Swaps in a minibinder against a YdhG-like protein

The target, a YdhG-like domain-containing protein from unclassified Acidobacteriota: MPTVEGREARVWIDEYVNKAGKLSGVAKMVRALVKKAVAGCEEYVNPWKIPTFDLNGPLCFYMVTKEHVIFGFMRGAMLRDPRELLEGTGKYLRHVKLRSAADVRRSEVRALLEQAAKLNRKEPVTGTKVQMKQSRAAGTRKNGRRATTPD

The starting minibinder: MIFVNEFFEVFREAYGDKVEEEFVDVLLDKMDEYGLEELLKVDKYVKENREFAEEVLKKYKKKYPDNVKKAIAKALEELVEKVLEEEQ

Predicted structure:
């Protein structure tokens, strides 16, 4: 599926969150949280059919699974996370697993989002087509500890 | 999950519906490692070569019977390598 933007994306995402079953409320709350907390962001649907937010490049996304709403941060490895809510072992991407309205309301979740937005405003991600893409060294990239130096 | 794709379907048939969380964890790490574009090519490859993808997963399921995430990760790595070879 190609990237979907604008009004078509909003319609697609409306249906996506409405069809999320028991997690519909949680998904709607994540969507509303980002729209409210991040002025100037734009929602779109990426080619993997994931609702995603742009703010000077890709900012964050959310996915509904059977058990959670996954709330992901494209530069999550660069965020302060004293409560250790973030999961993931890659170079940049981190996510939080949200099961309830209470999880979405945690101030630590909003704090992660606000940090991510501040980072994108200060150091834009260039080239929207490379939003989750890095230089590939196939067969040499390993799971492991990452350097703390920013890109 | 709405973005269910061809290689998720291969894993779901092999492991049952409960595998979604393990698959998502691995997928997010692989998106970070290889990028969205490369994994889209792998998904297309699996659609066109379903039996090969099933054989790759069967191999790693047998090799790592108690570590579903490792089996999924190794299967995806092999499929990525196969896609890269066919691009050459």
């Amino acid at each position: 599926m190609p990237t979907v933007e604008g009004r078509e994306a909003r319609v697609w995402i409306d249906e996506y969150v409405n069809k999320a079953g028991k997690l519909s409320g949680v998904a709607k709350m994540v969507r509303a949280l980002v729209k409210k907390a991040v002025a100037g962001c734009e929602e779109y649907v990426n080619p993997w059919k994931i609702p995603t937010f742009d703010l000077n490049g890709p900012l964050c996304f959310y996915m509904v699974t059977k058990e959670h709403v996954i709330f992901g941060f494209m530069r999550g490895a660069m965020l302060r996370d004293p409560r250790e809510l973030l999961e993931g072992t890659g170079k940049y991407l981190r996510h939080v697993k949200l099961r309830s309205a209470a999880d979405v309301r945690r101030s630590e979740v909003r704090a992660l989002l606000e940090q991510a937005a501040k980072l994108n405003r200060k150091e834009p991600v260039t080239g929207t087509k490379v939003q989750m893409k890095q230089s590939r060294a196939a067969g040499t990239r390993k799971n492991g500890r990452r350097a703390t130096t920013p890109d | 999950m709405i973005f269910v794709n061809e290689f998720f379907e291969v894993f779901r048939e092999a492991y049952g519906d409960k595998v979604e969380e393990e698959f998502v964890d691995v997928l997010l790490d692989k998106m970070d490692e290889y990028g969205l574009e490369e994994l889209l090519k792998v998904d297309k490859y699996v659609k066109e070569n379903r039996e090969f993808a099933e054989e790759v997963l069967k191999k790693y399921k047998k090799k790592y019977p108690d570590n579903v995430k490792k089996a999924i990760a190794k299967a995806l790595e092999e499929l990525v390598e196969k896609v890269l070879e066919e691009e050459q």

In the starting model, the binder's second helix lay across the target's F61, M63 and H95, with polar contacts to T65, H68, K97 and the loop from T89 to L93. Its first and third helices flanked the target's W48. Nothing here was measured; all structures and binding effects are computational predictions. Each mutant was compared with the parent sequence, the best design up to that point.

The first mutant combined F3P, Y15L and E21T. F3 had rested on the target's W48 and M63, Y15 had no steady contact, and E21 had bonded to target T65, H68 and K97. Predicted affinity was higher, and this became the parent sequence. T21 gave up those bonds, but P3 added target I50, and in a shifted pose the binder's L36 gained a backbone hydrogen bond to W48. Proline's compact ring may suit this patch, although no swap was tested alone.

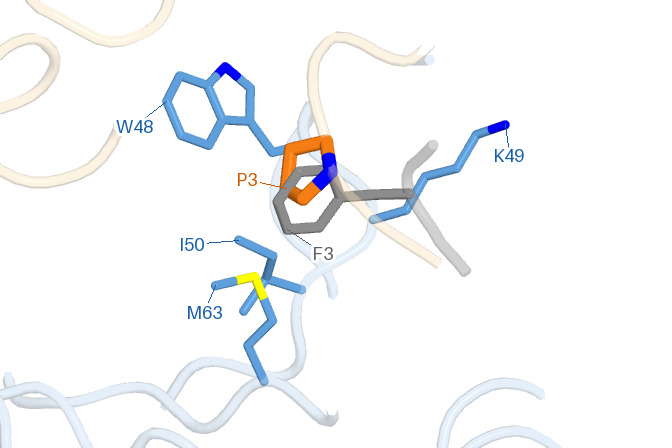
F3P beside target W48, K49, I50 and M63, with the old side chain gray, the new one orange and target residues blue. In every panel, a dashed line is a polar contact in that particular model; a bond that most other predictions lack is treated as absent in the text.

L27I and D29E came next. L27 had leaned on target W48, while D29 had hydrogen-bonded to target T89 and the backbone of T89 and G90. Predicted binding was weaker. I27 still met W48, but E29 lost the backbone bonds, suggesting that glutamate is too long for this loop.

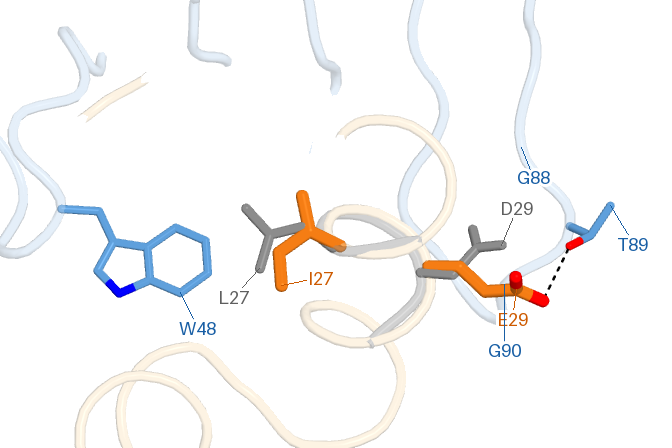
D29E and L27I with target W48, G88, T89 and G90.

G35W and E37Y put aromatic rings at two binder positions without steady target contacts. The predicted effect was strongly negative. W35 only grazed target K133, and Y37 found no partner. The contacts do not explain this, though the loop between the binder's helices may need glycine's flexibility.

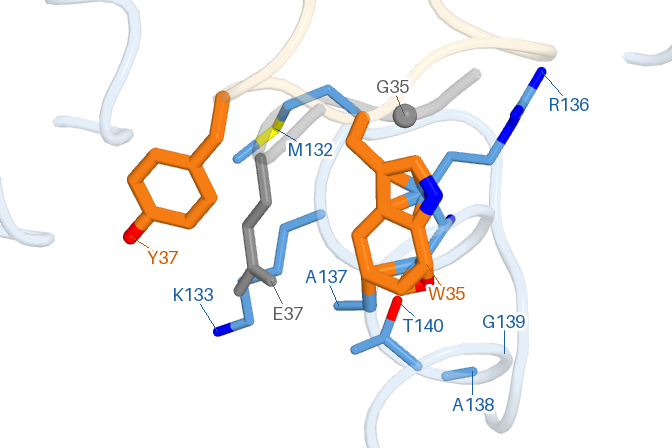
G35W and E37Y near target M132, K133 and R136 to T140.

Another mutant carried E20D, M31W and G35E. E20 had lain against target T65 and bonded to the K66 backbone, M31 had touched target W48 and L93, and G35 had been free. Predicted affinity fell. D20 lost the bond, E35 made only glancing contact, and W31 traded W48 for target I50, F61 and M74. Broader hydrophobic contact apparently did not offset the other changes.

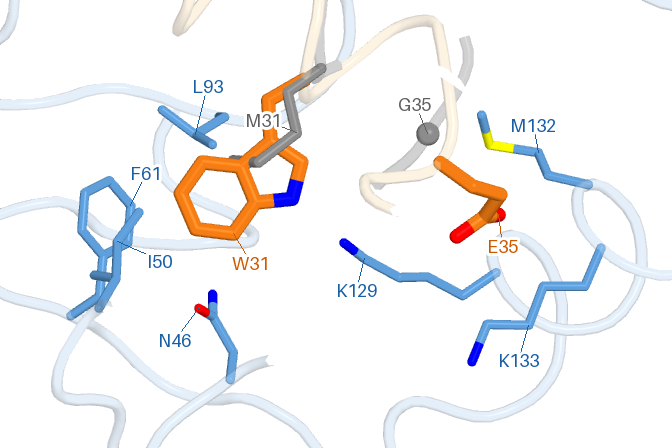
M31W and G35E among target residues including I50, F61, L93 and M132.

D17A, E33M and L36V followed. D17 had brushed target K66, E33 had no steady partner, and L36 had sat on target P47 and W48. The predicted effect was negative. A17 and M33 stayed clear of the target, while V36 kept its packing but lost the backbone bond to W48, perhaps because a beta-branched residue sits differently in the helix.

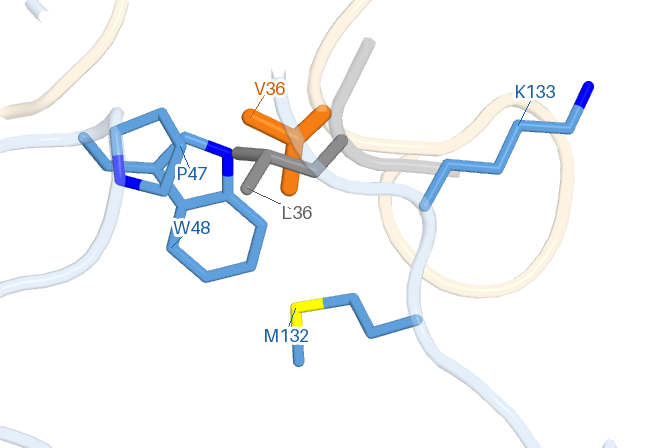
L36V with target P47, W48, M132 and K133.

E20S removed the glutamate lying along target T65 and K66, while E33Q and L84F changed positions without steady contacts. Predicted binding weakened. None of the new side chains engaged the target, and serine was probably too short. A new salt bridge from binder E6 to target K49 did not rescue the mutant.

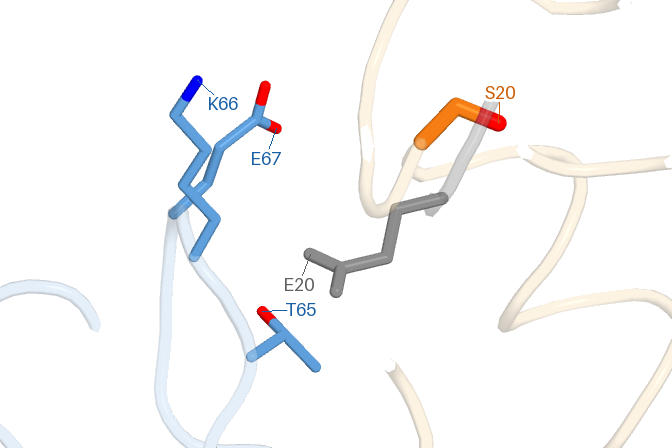
E20S beside target T65, K66 and E67.

P3I, D25N and E33P were tried together. P3 had touched target W48, I50 and M63, D25 had formed a salt bridge with target K97, and E33 had been unengaged. Predicted affinity was much lower. I3 kept only M63, N25 lost the salt bridge, and P33 met target M74. The missing charge may have mattered, as may a proline disturbing the second helix.

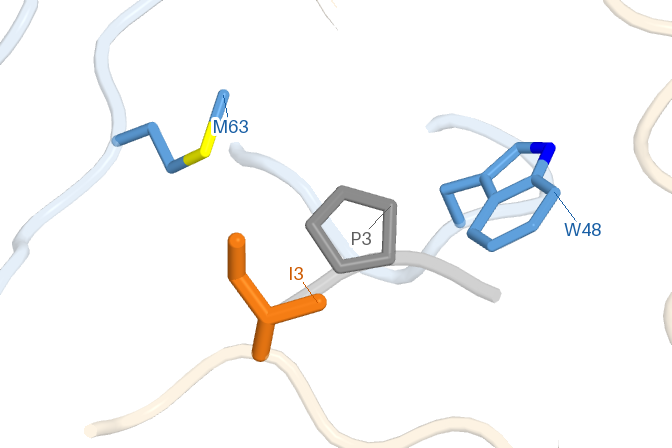
P3I near target W48 and M63, with the old binder overlaid on the new pose.

K30M and E37K replaced two charged residues, neither in steady contact with the target. Predicted binding was far weaker. M30 skimmed target W48 and K37 stayed free, while the binder shifted and its P3 left W48. The swaps' own contacts offer little explanation.

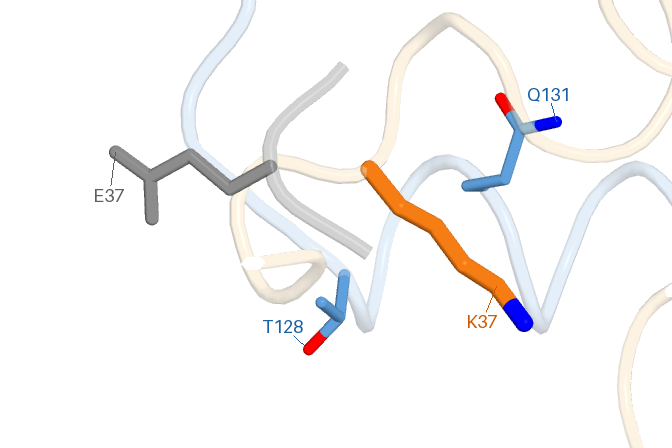
E37K near target T128 and Q131, with the old binder overlaid on the new pose.

E20Q, L28M and D29L all lay in the second helix. E20 had bonded to target K66, L28 had rested on target F61, M63 and H95, and D29 had bonded to target T89 and G90. Predicted affinity dropped sharply. Q20 kept the backbone bond and M28 kept the same partners, but L29 hardly reached the loop. Leucine's side chain cannot hydrogen-bond, making it the likeliest culprit.

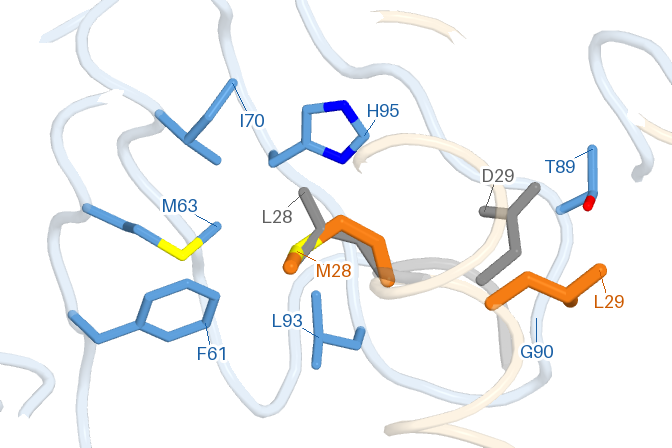
L28M and D29L with target residues including F61, M63, T89, G90 and H95.

E20Y and L40F introduced rings where E20 had met target T65 and K66, and L40 had met target P47 and W48. The predicted effect was strongly negative. The complex could not be modelled reliably, so crowding by either ring is only a guess.

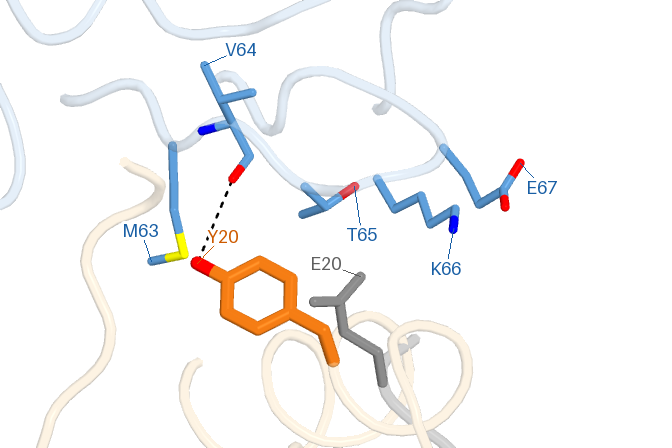
E20Y beside target residues M63 to E67.

M31G removed a side chain touching target W48 and L93, and Y34V shortened one with no steady partner. Predicted affinity was essentially unchanged. G31 lost its contacts and V34 only brushed target K133, so M31 seems less important than its central position suggests.

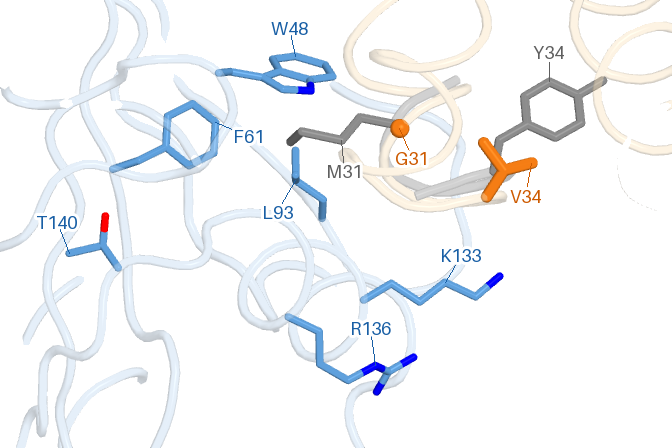
M31G and Y34V with target residues including W48, F61, L93 and K133.

I2S, L39M and F52Y came next. I2 had touched target T65, L39 had touched target W48, and F52 had lain outside the interface. Predicted binding was stronger, and this mutant became the parent sequence. S2 and Y52 made no steady contacts, and M39 stayed on W48. In the shifted pose, binder V4 settled on target W48 and M63, while P3 moved toward target K49. Flexible methionine may fit the indole better, or serine may have let the first helix reseat.

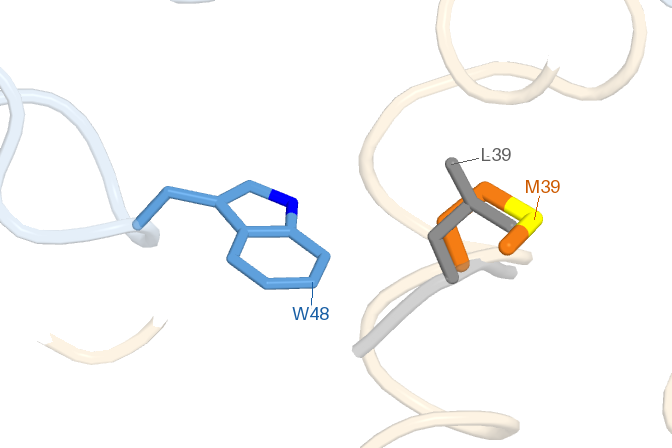
L39M beside target W48, with the old binder overlaid on the new pose.

The following mutant carried P3K, Y34L and L36K. P3 had rested on target W48 and K49, Y34 had grazed target R145, and L36 had both packed against and bonded to W48. Predicted affinity was far lower. K3 and L34 had no steady partners, and K36 scarcely reached W48. The lysines probably stripped nonpolar cover from the tryptophan while adding positive charge near K49.

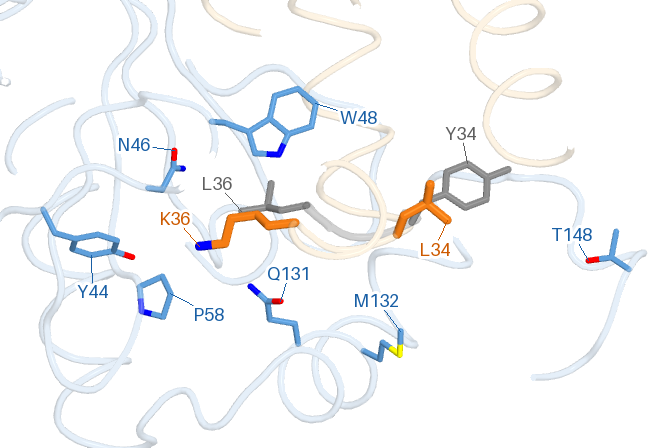
L36K and Y34L with target residues including N46, W48 and M132.

D25V, L36M and E38D were then combined. D25 had bonded to target H95 and K97, L36 had met target W48 and M132, and E38 had been free. The predicted effect was negative. M36 kept the backbone bond to W48 and D38 stayed free, but V25 merely leaned on H95. As with D25N, losing the salt bridge is a plausible cause.

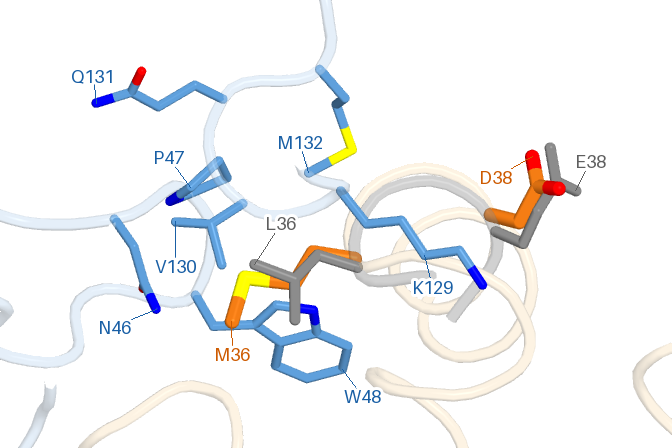
L36M and E38D near target N46 to W48 and K129 to M132.

E37D, E38K and K41D rearranged third-helix charges that had no steady target contacts. Predicted binding was weaker. D37 and K38 grazed target P47, D41 stayed free, and binder V4 slipped off target W48. Any effect of these charges was probably indirect.

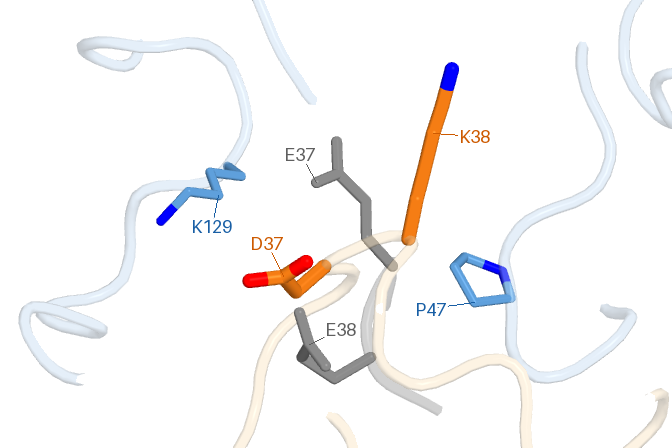
E37D and E38K near target P47 and K129, with the old binder overlaid on the new pose.

V4E replaced the valine on target W48 and M63, alongside E81Q outside the interface. Predicted affinity stayed about the same. Neither new residue held a contact, while binder E20 regained target T65. The valine's packing therefore seemed dispensable.

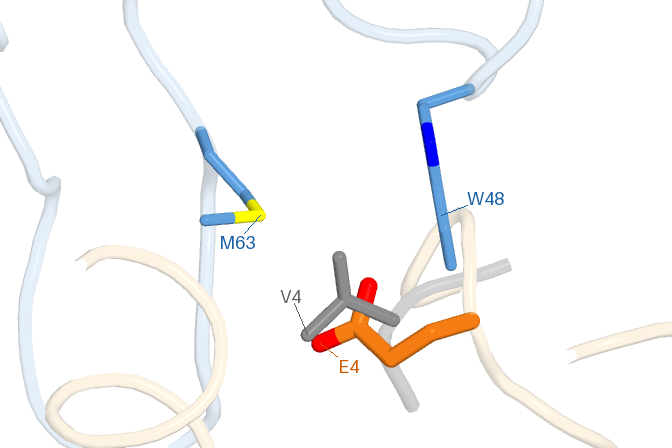
V4E beside target W48 and M63.

Of the residues changed by R12Q, V19I and V24S, only V24 had a steady partner, target T65. Predicted affinity was lower. Q12 and I19 remained free, and S24 only skimmed target M63 and I70. A small polar side chain may fill this largely nonpolar spot poorly.

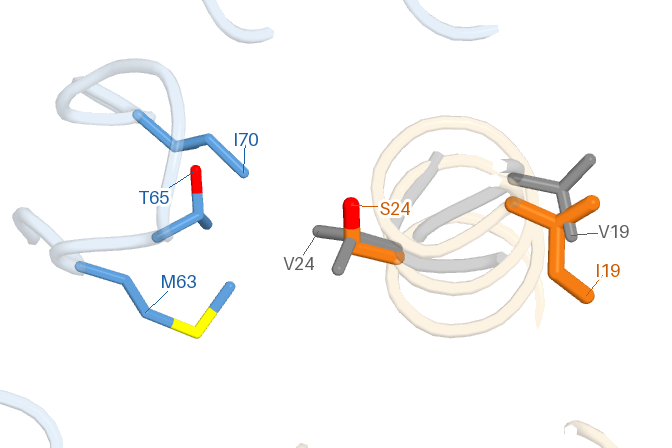
V24S and V19I with target M63, T65 and I70.

F7L and D43L changed two residues that had both lain against target W48. The predicted effect was positive, and both swaps were kept. L7 largely withdrew from the tryptophan, while L43 stayed on it. Replacing a carboxylate with leucine plausibly gave the indole a better neighbor, though the swaps were not separated.

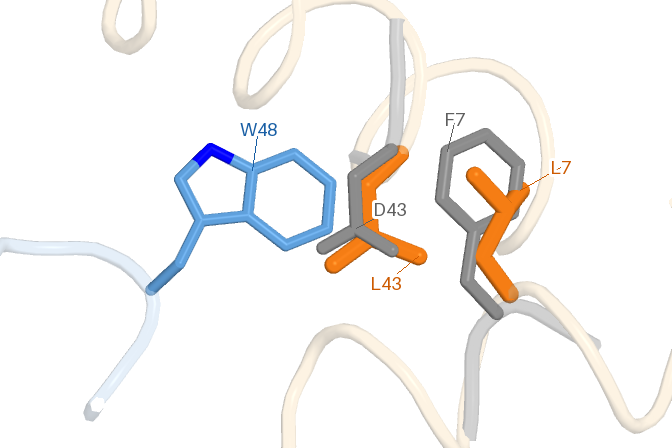
D43L and F7L around target W48, with the old binder overlaid on the new pose.

That mutant was the best overall, carrying I2S, F3P, F7L, Y15L, E21T, L39M, D43L and F52Y. Its predicted binding was much stronger than the starting design's, and its interface was modelled with confidence.

The final sequence: MSPVNELFEVFREALGDKVETEFVDVLLDKMDEYGLEEMLKVLKYVKENREYAEEVLKKYKKKYPDNVKKAIAKALEELVEKVLEEEQ

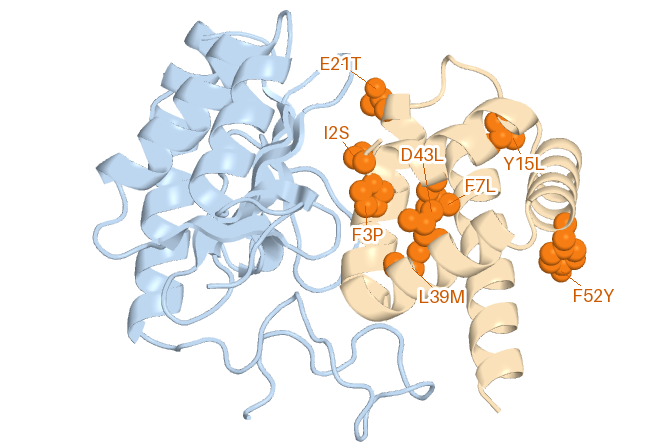
The final complex, with the target pale blue, the binder pale orange and side chains differing from the start as orange spheres.

For this target, the predictions favor a nonpolar collar around W48, supplied by the binder's P3, L27, L36, M39, L40 and L43, with positions 4 and 31 more forgiving. Alongside it, they favor nonpolar side chains at binder positions 24 and 28, on target T65 and on F61 and H95. The polar anchors are best kept acidic and at their original length: binder E20 at the target's K66 backbone, D25 at H95 and K97, and D29 at T89. Binder D32 bonded to the target's backbone from K91 to L93, but was never varied.

With the caution that swaps always came in groups, the predictions argue against lysine beside W48, uncharged residues at binder positions 25 and 29, and added bulk at positions 20, 35 and 40. They also favor leaving the binder's E37 alone, since every mutant that changed it had lower predicted affinity despite its lack of steady contacts.